## The starting design

The starting design is an antibody Fv that lies across a helix and an adjoining strand of an Smr domain-containing protein from Candidatus Terrybacteria. All structures and binding effects described here are computed, not measured.

Target: MAITKAEILGRLTQDQEAAASALEATIDAEIRRNYVGRELVVTISHWPHERIRQELERRYREAGWILSFHSDQRDGSWITVS

Starting design: VH: QVQLQESGPGLVKPSETLSLTCTVSGGSIKSRKYYWGWIRQPPGKGLEWIGSIHVSGSADYNPSLKSRVTISVDTSKNQFSLKMNSMTAADTAVYYCARLLRIIIFDSNGPTLSRELYWGQGTLVTVSS VL: QSALTQPPSVSGAPGQRVAISCTGSSANIGGDYGVHWYQQLPRTAPKLLIYGNSKRDSGVPDRFSGSQSGTSASLVITGLQPEDEADYFCQSYDDSLGLYVFGTGTKVTVL

A model of the two together, with the target as the first chain:
């Protein structure tokens, strides 16, 4: 069965997957150490590529979390985990 | 440039409650980016983290102090505060308010967790009869 | 309260190099959290110098540098100047305690 166009377009590049996995490991460390039943707020120094953000939101949702990426001119960029 | 200024009594009697306020200027307590916290240093001893709060109401406390400490935010006054019950002579210290940044830093070696502080001026609180 | 270990004092003549160690454990410096360094001039608030082990805060001269290896961190001042006379302390976060941890502090004296 031929690979679909949607499968190709939905995949992270090798570099994006490495970045997503590294960020996931860092977020997991934050959750493990600091989640006590209340929303975590963590600032991020760079705004990740859209596909990385969407993939991480999906991975954490499947694990039972609500992970969200936020940005505005006043507060910069941050994530929330609840 | 943000500035943090502690205010409150310099002298508290044993068993009474300490109440300190930190006034934030040059920045907003409503920022979702920062936590707001308290740190103390007893004379001749090391620094001790007391706790922090986010404008969402999420708060974290040093477990050794948690039973007698409350941190709160007053967004209308751009202030946050510390209440510490049952003061003793061991609680004599310089008290600092602080702005806390919990940040994931991205660089060529990947993401790193960072927890940095911006400090207030400090205020001495003495517990004495 | 756990503390990170620093030498009580170091000294050097103007133009010399001094180094300040900060020693902790795998639960803090050796963990996932970066080490920060603060300068505290007499009767002033501490100021951030180095964050994330080695990154200089805005406006900090490049004669200040930081590094981390294993469970230890180091602040180095090259080209020591009279205005560098101050207290310096490191800060980390301890994963096992869930707490900010601070160094014992080092007084730098410029001879």
């Amino acid at each position: 069965m031929a690979i679909t166009k949607a499968e190709i377009l939905g995949r992270l590049t090798q570099d994006q997957e490495a970045a997503a996995s590294a960020l996931e490991a860092t977020i997991d460390a934050e959750i493990r150490r600091n989640y006590v039943g209340r929303e975590l707020v963590v600032t991020i120094s760079h705004w990740p590529h859209e596909r990385i953000r969407q993939e991480l939101e999906r991975r954490y949702r499947e694990a039972g979390w609500i992970l969200s990426f936020h940005s505005d001119q006043r507060d910069g960029s941050w994530i929330t985990v609840s | 440039q943000v500035q943090l200024q502690e205010s409150g009594p310099g002298l508290v009697k044993p068993s009474e409650t300490l109440s300190l306020t930190c006034t934030v200027s040059g920045g907003s307590i409503k920022s979702r980016k920062y936590y707001w916290g308290w740190i103390r240093q007893p004379p001749g001893k090391g620094l001790e983290w007391i706790g922090s709060i986010h404008v969402s109401g999420s708060a974290d406390y040093n477990p050794s102090l948690k039973s007698r400490v409350t941190i709160s935010v007053d967004t209308s006054k751009n202030q946050f505060s510390l209440k510490m019950n049952s003061m003793t002579a061991a609680d004599t210290a310089v008290y600092y308010c602080a702005r806390l940044l919990r940040i994931i830093i991205f660089d060529s070696n990947g993401p790193t967790l960072s927890r940095e502080l911006y400090w207030g001026q400090g205020t001495l609180v003495t517990v004495s009869s | 309260q756990s503390a990170l270990t620093q030498p009580p004092s170091v000294s050097g003549a103007p133009g010399q190099r001094v180094a300040i160690s900060c020693t902790g454990s795998s639960a803090n410096i050796g963990g996932d959290y970066g080490v920060h360094w603060y300068q505290q001039l007499p009767r002033t608030a501490p100021k951030l110098l180095i964050y994330g082990n080695s990154k200089r805060d805005s406006g900090v001269p490049d004669r200040f540098s930081g590094s981390q290896s294993g469970t230890s961190a180091s602040l180095v001042i090259t080209g020591l100047q009279p205005e560098d006379e101050a207290d310096y302390f490191c800060q980390s976060y301890d994963d096992s305690l869930g707490l900010y941890v601070f160094g014992t502090g080092t007084k730098v004296t410029v001879l």

Binder residues are marked HC (heavy chain) or LC (light chain), and unmarked residues belong to the target. Numbering is sequential along each chain.

CDR-H3 supplies much of the interface. HC R102 and HC I104 pair backbone to backbone with the target at T43, while HC I104, HC F106, HC P111 and HC L113 cover the helix between A22 and E30. Further along, HC R115, LC Y33 and LC D95 meet a polar patch formed by E30, R33 and N34. CDR-H1 reaches V41, T43, D75 and W78, and CDR-H2 touches R38 and V41. Each mutant is built on and compared with the template, the best design so far.

## HC I105G, HC P111N and LC D95E

HC I105 grazes S45, HC P111 rests on A22 and T26, and LC D95 forms a salt bridge with R33. With these substitutions, the complex is predicted to be less stable. No reliable pose emerges. Introducing glycine and removing proline may loosen CDR-H3, but the individual effects cannot be separated.

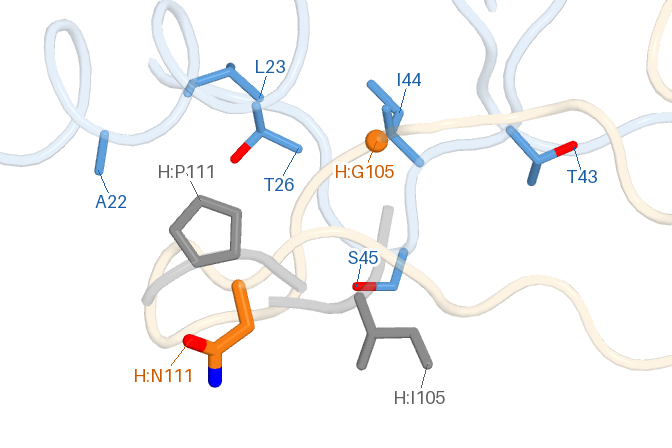
HC P111N and HC I105G are laid onto the template's pose, with old side chains in gray, new ones in orange and target residues, including A22, T26 and S45, in blue. Throughout, dashed lines are the polar contacts of just the one model drawn; only those that persist from model to model count as bonds in the text.

## HC R115Y

HC R115 makes a salt bridge with E30 and a hydrogen bond to N34. The change to tyrosine greatly helps predicted binding, and this mutant becomes the template. Tyrosine hydrogen-bonds to both residues and packs against E30, while LC Y93 gains a hydrogen bond to the R33 backbone. The ring probably adds a firm packing surface while its hydroxyl satisfies the polar partners.

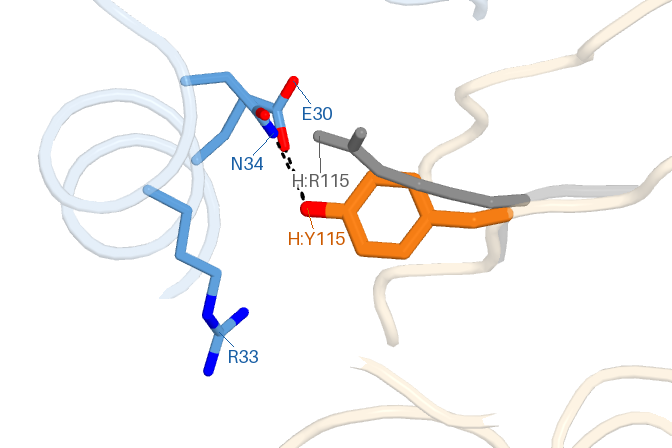
HC R115Y is shown with E30, R33 and N34.

## HC S58I

In the template, HC S58 hydrogen-bonds to the E39 backbone. The computed affinity of the isoleucine mutant comes out far behind. Isoleucine leans on R38 but has no hydroxyl to keep that bond. CDR-H1 also loses contacts with W78 and T43, suggesting that the added bulk disturbs the neighbouring loop.

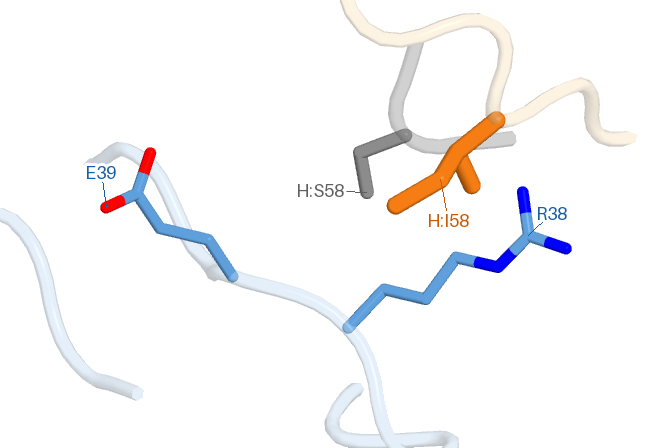
HC S58I is shown beside R38 and E39.

## HC F106S, HC P111Q and HC Y115K

HC F106 lies against L23, I44 and H46, HC P111 covers A22, L23 and T26, and HC Y115 bonds to E30 and N34. These substitutions leave the modelled hold on the target much looser, with no dependable pose. Trading three rings for polar side chains plausibly removes packing, although none can be blamed alone.

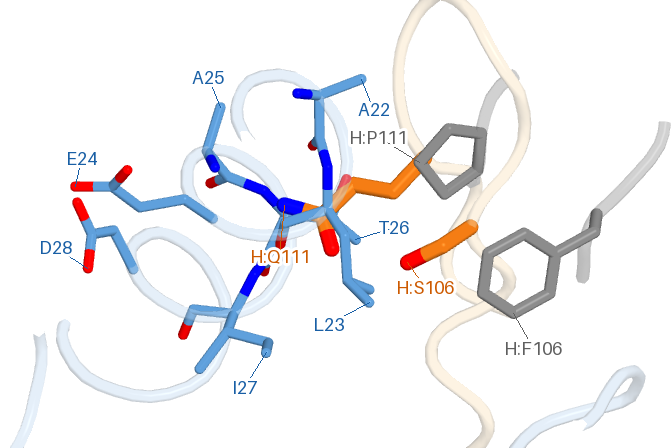
HC F106S and HC P111Q are laid onto the template's pose beside A22 through D28.

## HC L113S, HC Y115W and LC Y93D

HC L113 touches T26, A29 and E30, HC Y115 bonds to E30 and N34, and LC Y93 bonds to the R33 backbone. If the binder acquires all three substitutions, the complex is expected to be far less stable. The serine hydrogen-bonds to E30 and the aspartate forms a salt bridge with R33, but the tryptophan finds no lasting contact. The new polar pairs apparently cannot repay what is lost along the helix.

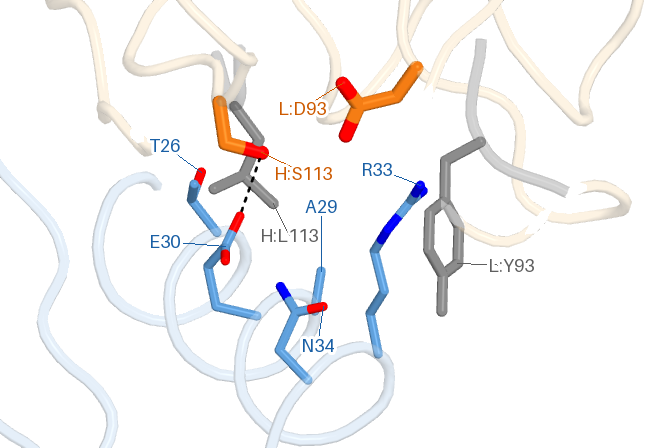
HC L113S and LC Y93D are shown with T26, A29, E30, R33 and N34.

## HC R102Y

HC R102 forms a salt bridge with E30, touches N34 and pairs with the T43 backbone. Tyrosine here severely hurts predicted binding. The mutant cannot be placed with confidence, perhaps because a rigid, neutral ring fits poorly where a flexible cation lay.

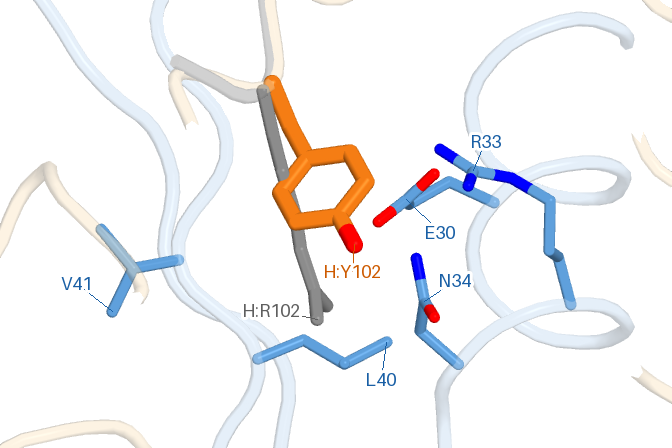
HC R102Y is shown near E30, R33, N34 and V41.

## LC D32G

LC D32 only brushes R33. Set against the template, the glycine mutant falls behind in predicted affinity. Glycine makes no persistent contact. So faint an interaction hardly explains the loss, though weaker attraction to R33 or a more mobile loop could contribute.

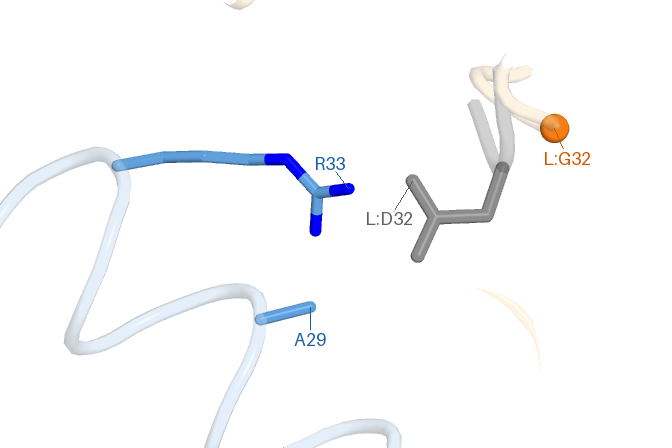
LC D32G is shown with A29 and R33.

## HC R32K, HC E116K and LC L99N

HC R32 packs against W78 and bonds through its backbone to D75, whereas HC E116 and LC L99 have no regular target partner. Together the substitutions leave the predicted hold tighter, and all three enter the template. HC K32 keeps the W78 contact, and the other two still do not engage the target. The contacts neither explain the gain nor single out its source.

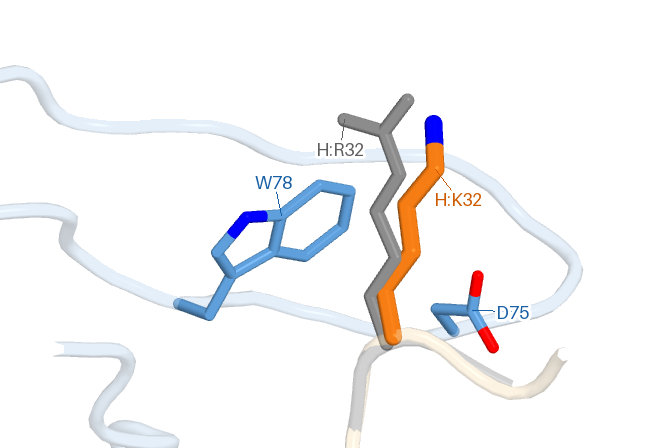
HC R32K is shown with D75 and W78.

## HC I104S

HC I104 sits among L23, T26, V42 and I44, with backbone hydrogen bonds to T43 and S45. With serine in its place, the modelled complex is much less stable. No trustworthy pose remains. A small polar side chain probably leaves this largely hydrophobic pocket between helix and strand unfilled.

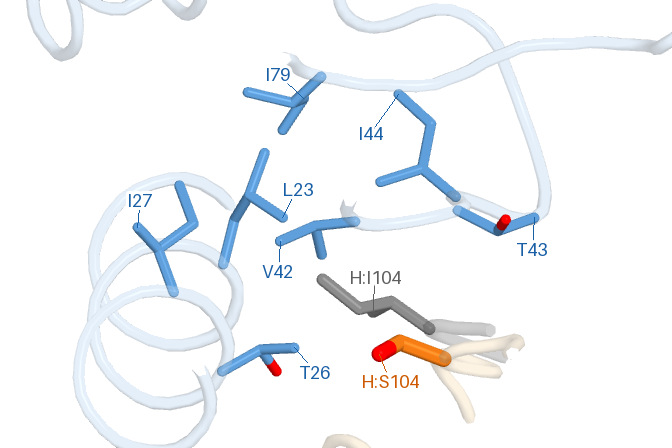
HC I104S is shown among L23, T26, V42 and I44.

## HC R102E

This substitution reverses the charge of HC R102, a salt-bridge partner of E30. The change badly hurts computed binding. Glutamate keeps the T43 backbone bond and pairs with R33, but lies close to the negative E30. Repulsion is a likely cause, and contacts with D75, W78 and V41 also disappear, despite new ones elsewhere.

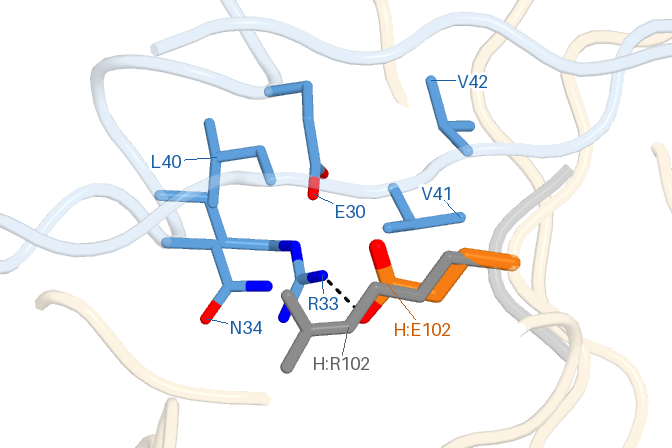
HC R102E is shown near E30, R33 and N34.

## HC Y35F, HC I103F and HC I104L

HC Y35 hydrogen-bonds to the V41 backbone, HC I103 rests on T43, and HC I104 fills the pocket. The predicted affinity of this mutant trails far behind the template's, and its pose is uncertain. All three new residues are hydrophobic, so altered shape, the missing hydroxyl or both may be responsible.

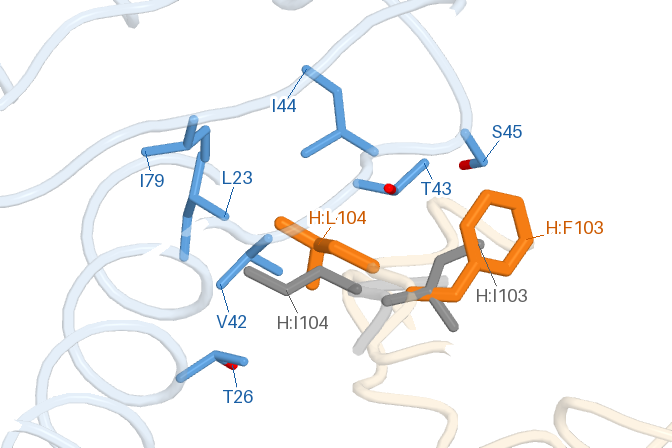
HC I104L and HC I103F are shown with L23, T26 and V42 through S45.

## HC L117F

HC L117 has no sustained contact with the target. Phenylalanine leaves the modelled hold tighter and is carried into the template. It also stays off the target, but HC K32 now touches D75 and HC D60 touches V36, while HC R102 loses its salt bridge with E30. The benefit is presumably indirect, perhaps through the way the ring supports CDR-H3.

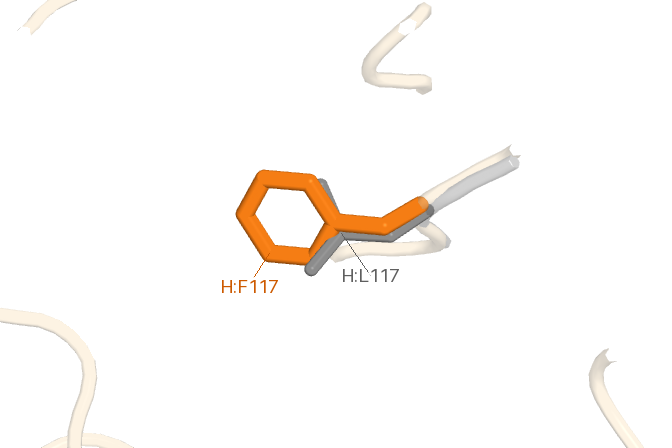
HC L117F is shown with no target residue close enough to draw.

## HC Y35F

HC Y35 both packs against V41 and hydrogen-bonds to its backbone. If the binder takes phenylalanine here alone, the complex is expected to be less stable. The ring still meets V41, which points to the lost hydrogen bond as the cause. The milder penalty suggests that HC Y35F explains only part of the earlier triple mutant's decline, although the templates differ.

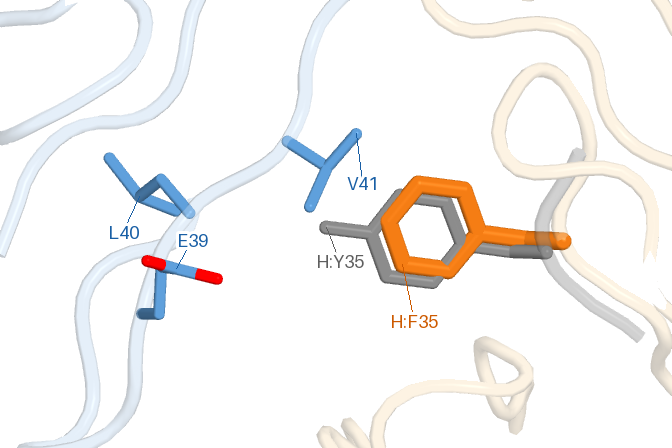
HC Y35F is shown beside E39, L40 and V41.

## HC S28H

HC S28 does not steadily touch the target. The change to histidine is roughly neutral for predicted binding, and the template keeps serine. Histidine finds no partner either, as would suit a peripheral position, and the loss of HC K32 packing against D75 seems to cost little.

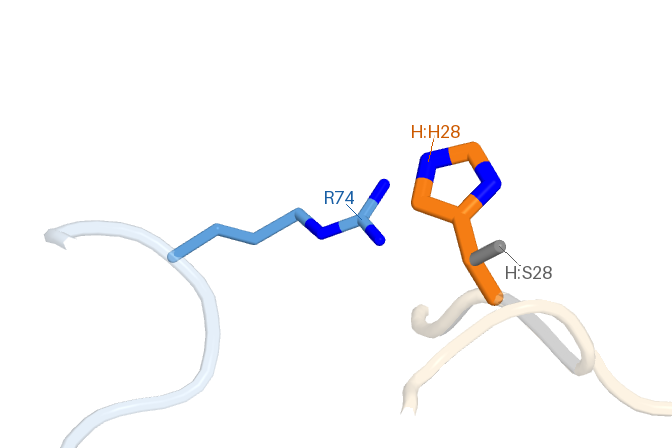
HC S28H is shown with R74.

## HC I104R

HC I104 still occupies the pocket lined by L23, T26, V42 and I44. The arginine mutant comes out far behind the template in computed affinity and has no well-defined pose. As with serine, the likely problem is a polar group in nonpolar surroundings, here compounded by length and charge.

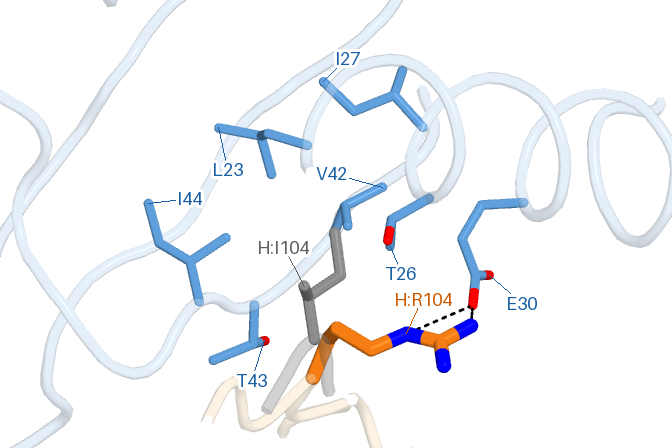
HC I104R is shown among L23, T26, E30, V42 and I44.

## What the target wants

The best design carries HC R32K, HC R115Y, HC E116K, HC L117F and LC L99N. It is predicted to bind far better than the starting design, through a confidently modelled interface.

Final design: VH: QVQLQESGPGLVKPSETLSLTCTVSGGSIKSKKYYWGWIRQPPGKGLEWIGSIHVSGSADYNPSLKSRVTISVDTSKNQFSLKMNSMTAADTAVYYCARLLRIIIFDSNGPTLSYKFYWGQGTLVTVSS VL: QSALTQPPSVSGAPGQRVAISCTGSSANIGGDYGVHWYQQLPRTAPKLLIYGNSKRDSGVPDRFSGSQSGTSASLVITGLQPEDEADYFCQSYDDSLGNYVFGTGTKVTVL

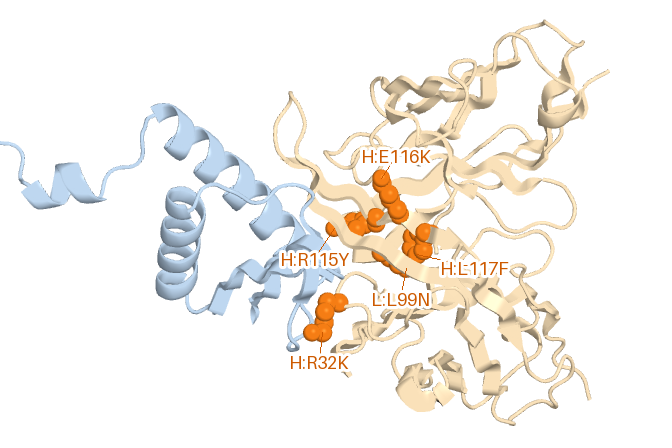
The final complex is shown with the target in pale blue, the binder in pale orange and the side chains that differ from the start as orange spheres.

The predictions favor a CDR-H3 that pairs with the backbone of T43 and S45 and places isoleucine at HC 104, between helix and strand. They also support keeping the nonpolar cover of HC F106, HC P111 and HC L113, although these are changed only in combination. At E30 and N34, they prefer tyrosine at HC 115 and arginine at HC 102, even though the latter's salt bridge does not persist. Hydroxyls at HC 35 and HC 58 suit the backbone of V41 and E39, and aspartates at LC 32 and LC 95 complement R33.

The models disfavor small polar or charged residues in the pocket, an acid or aromatic ring at HC 102, and the removal of hydroxyls that bond to the target's backbone. Positions outside the contact surface, such as HC 117, can still improve predicted binding.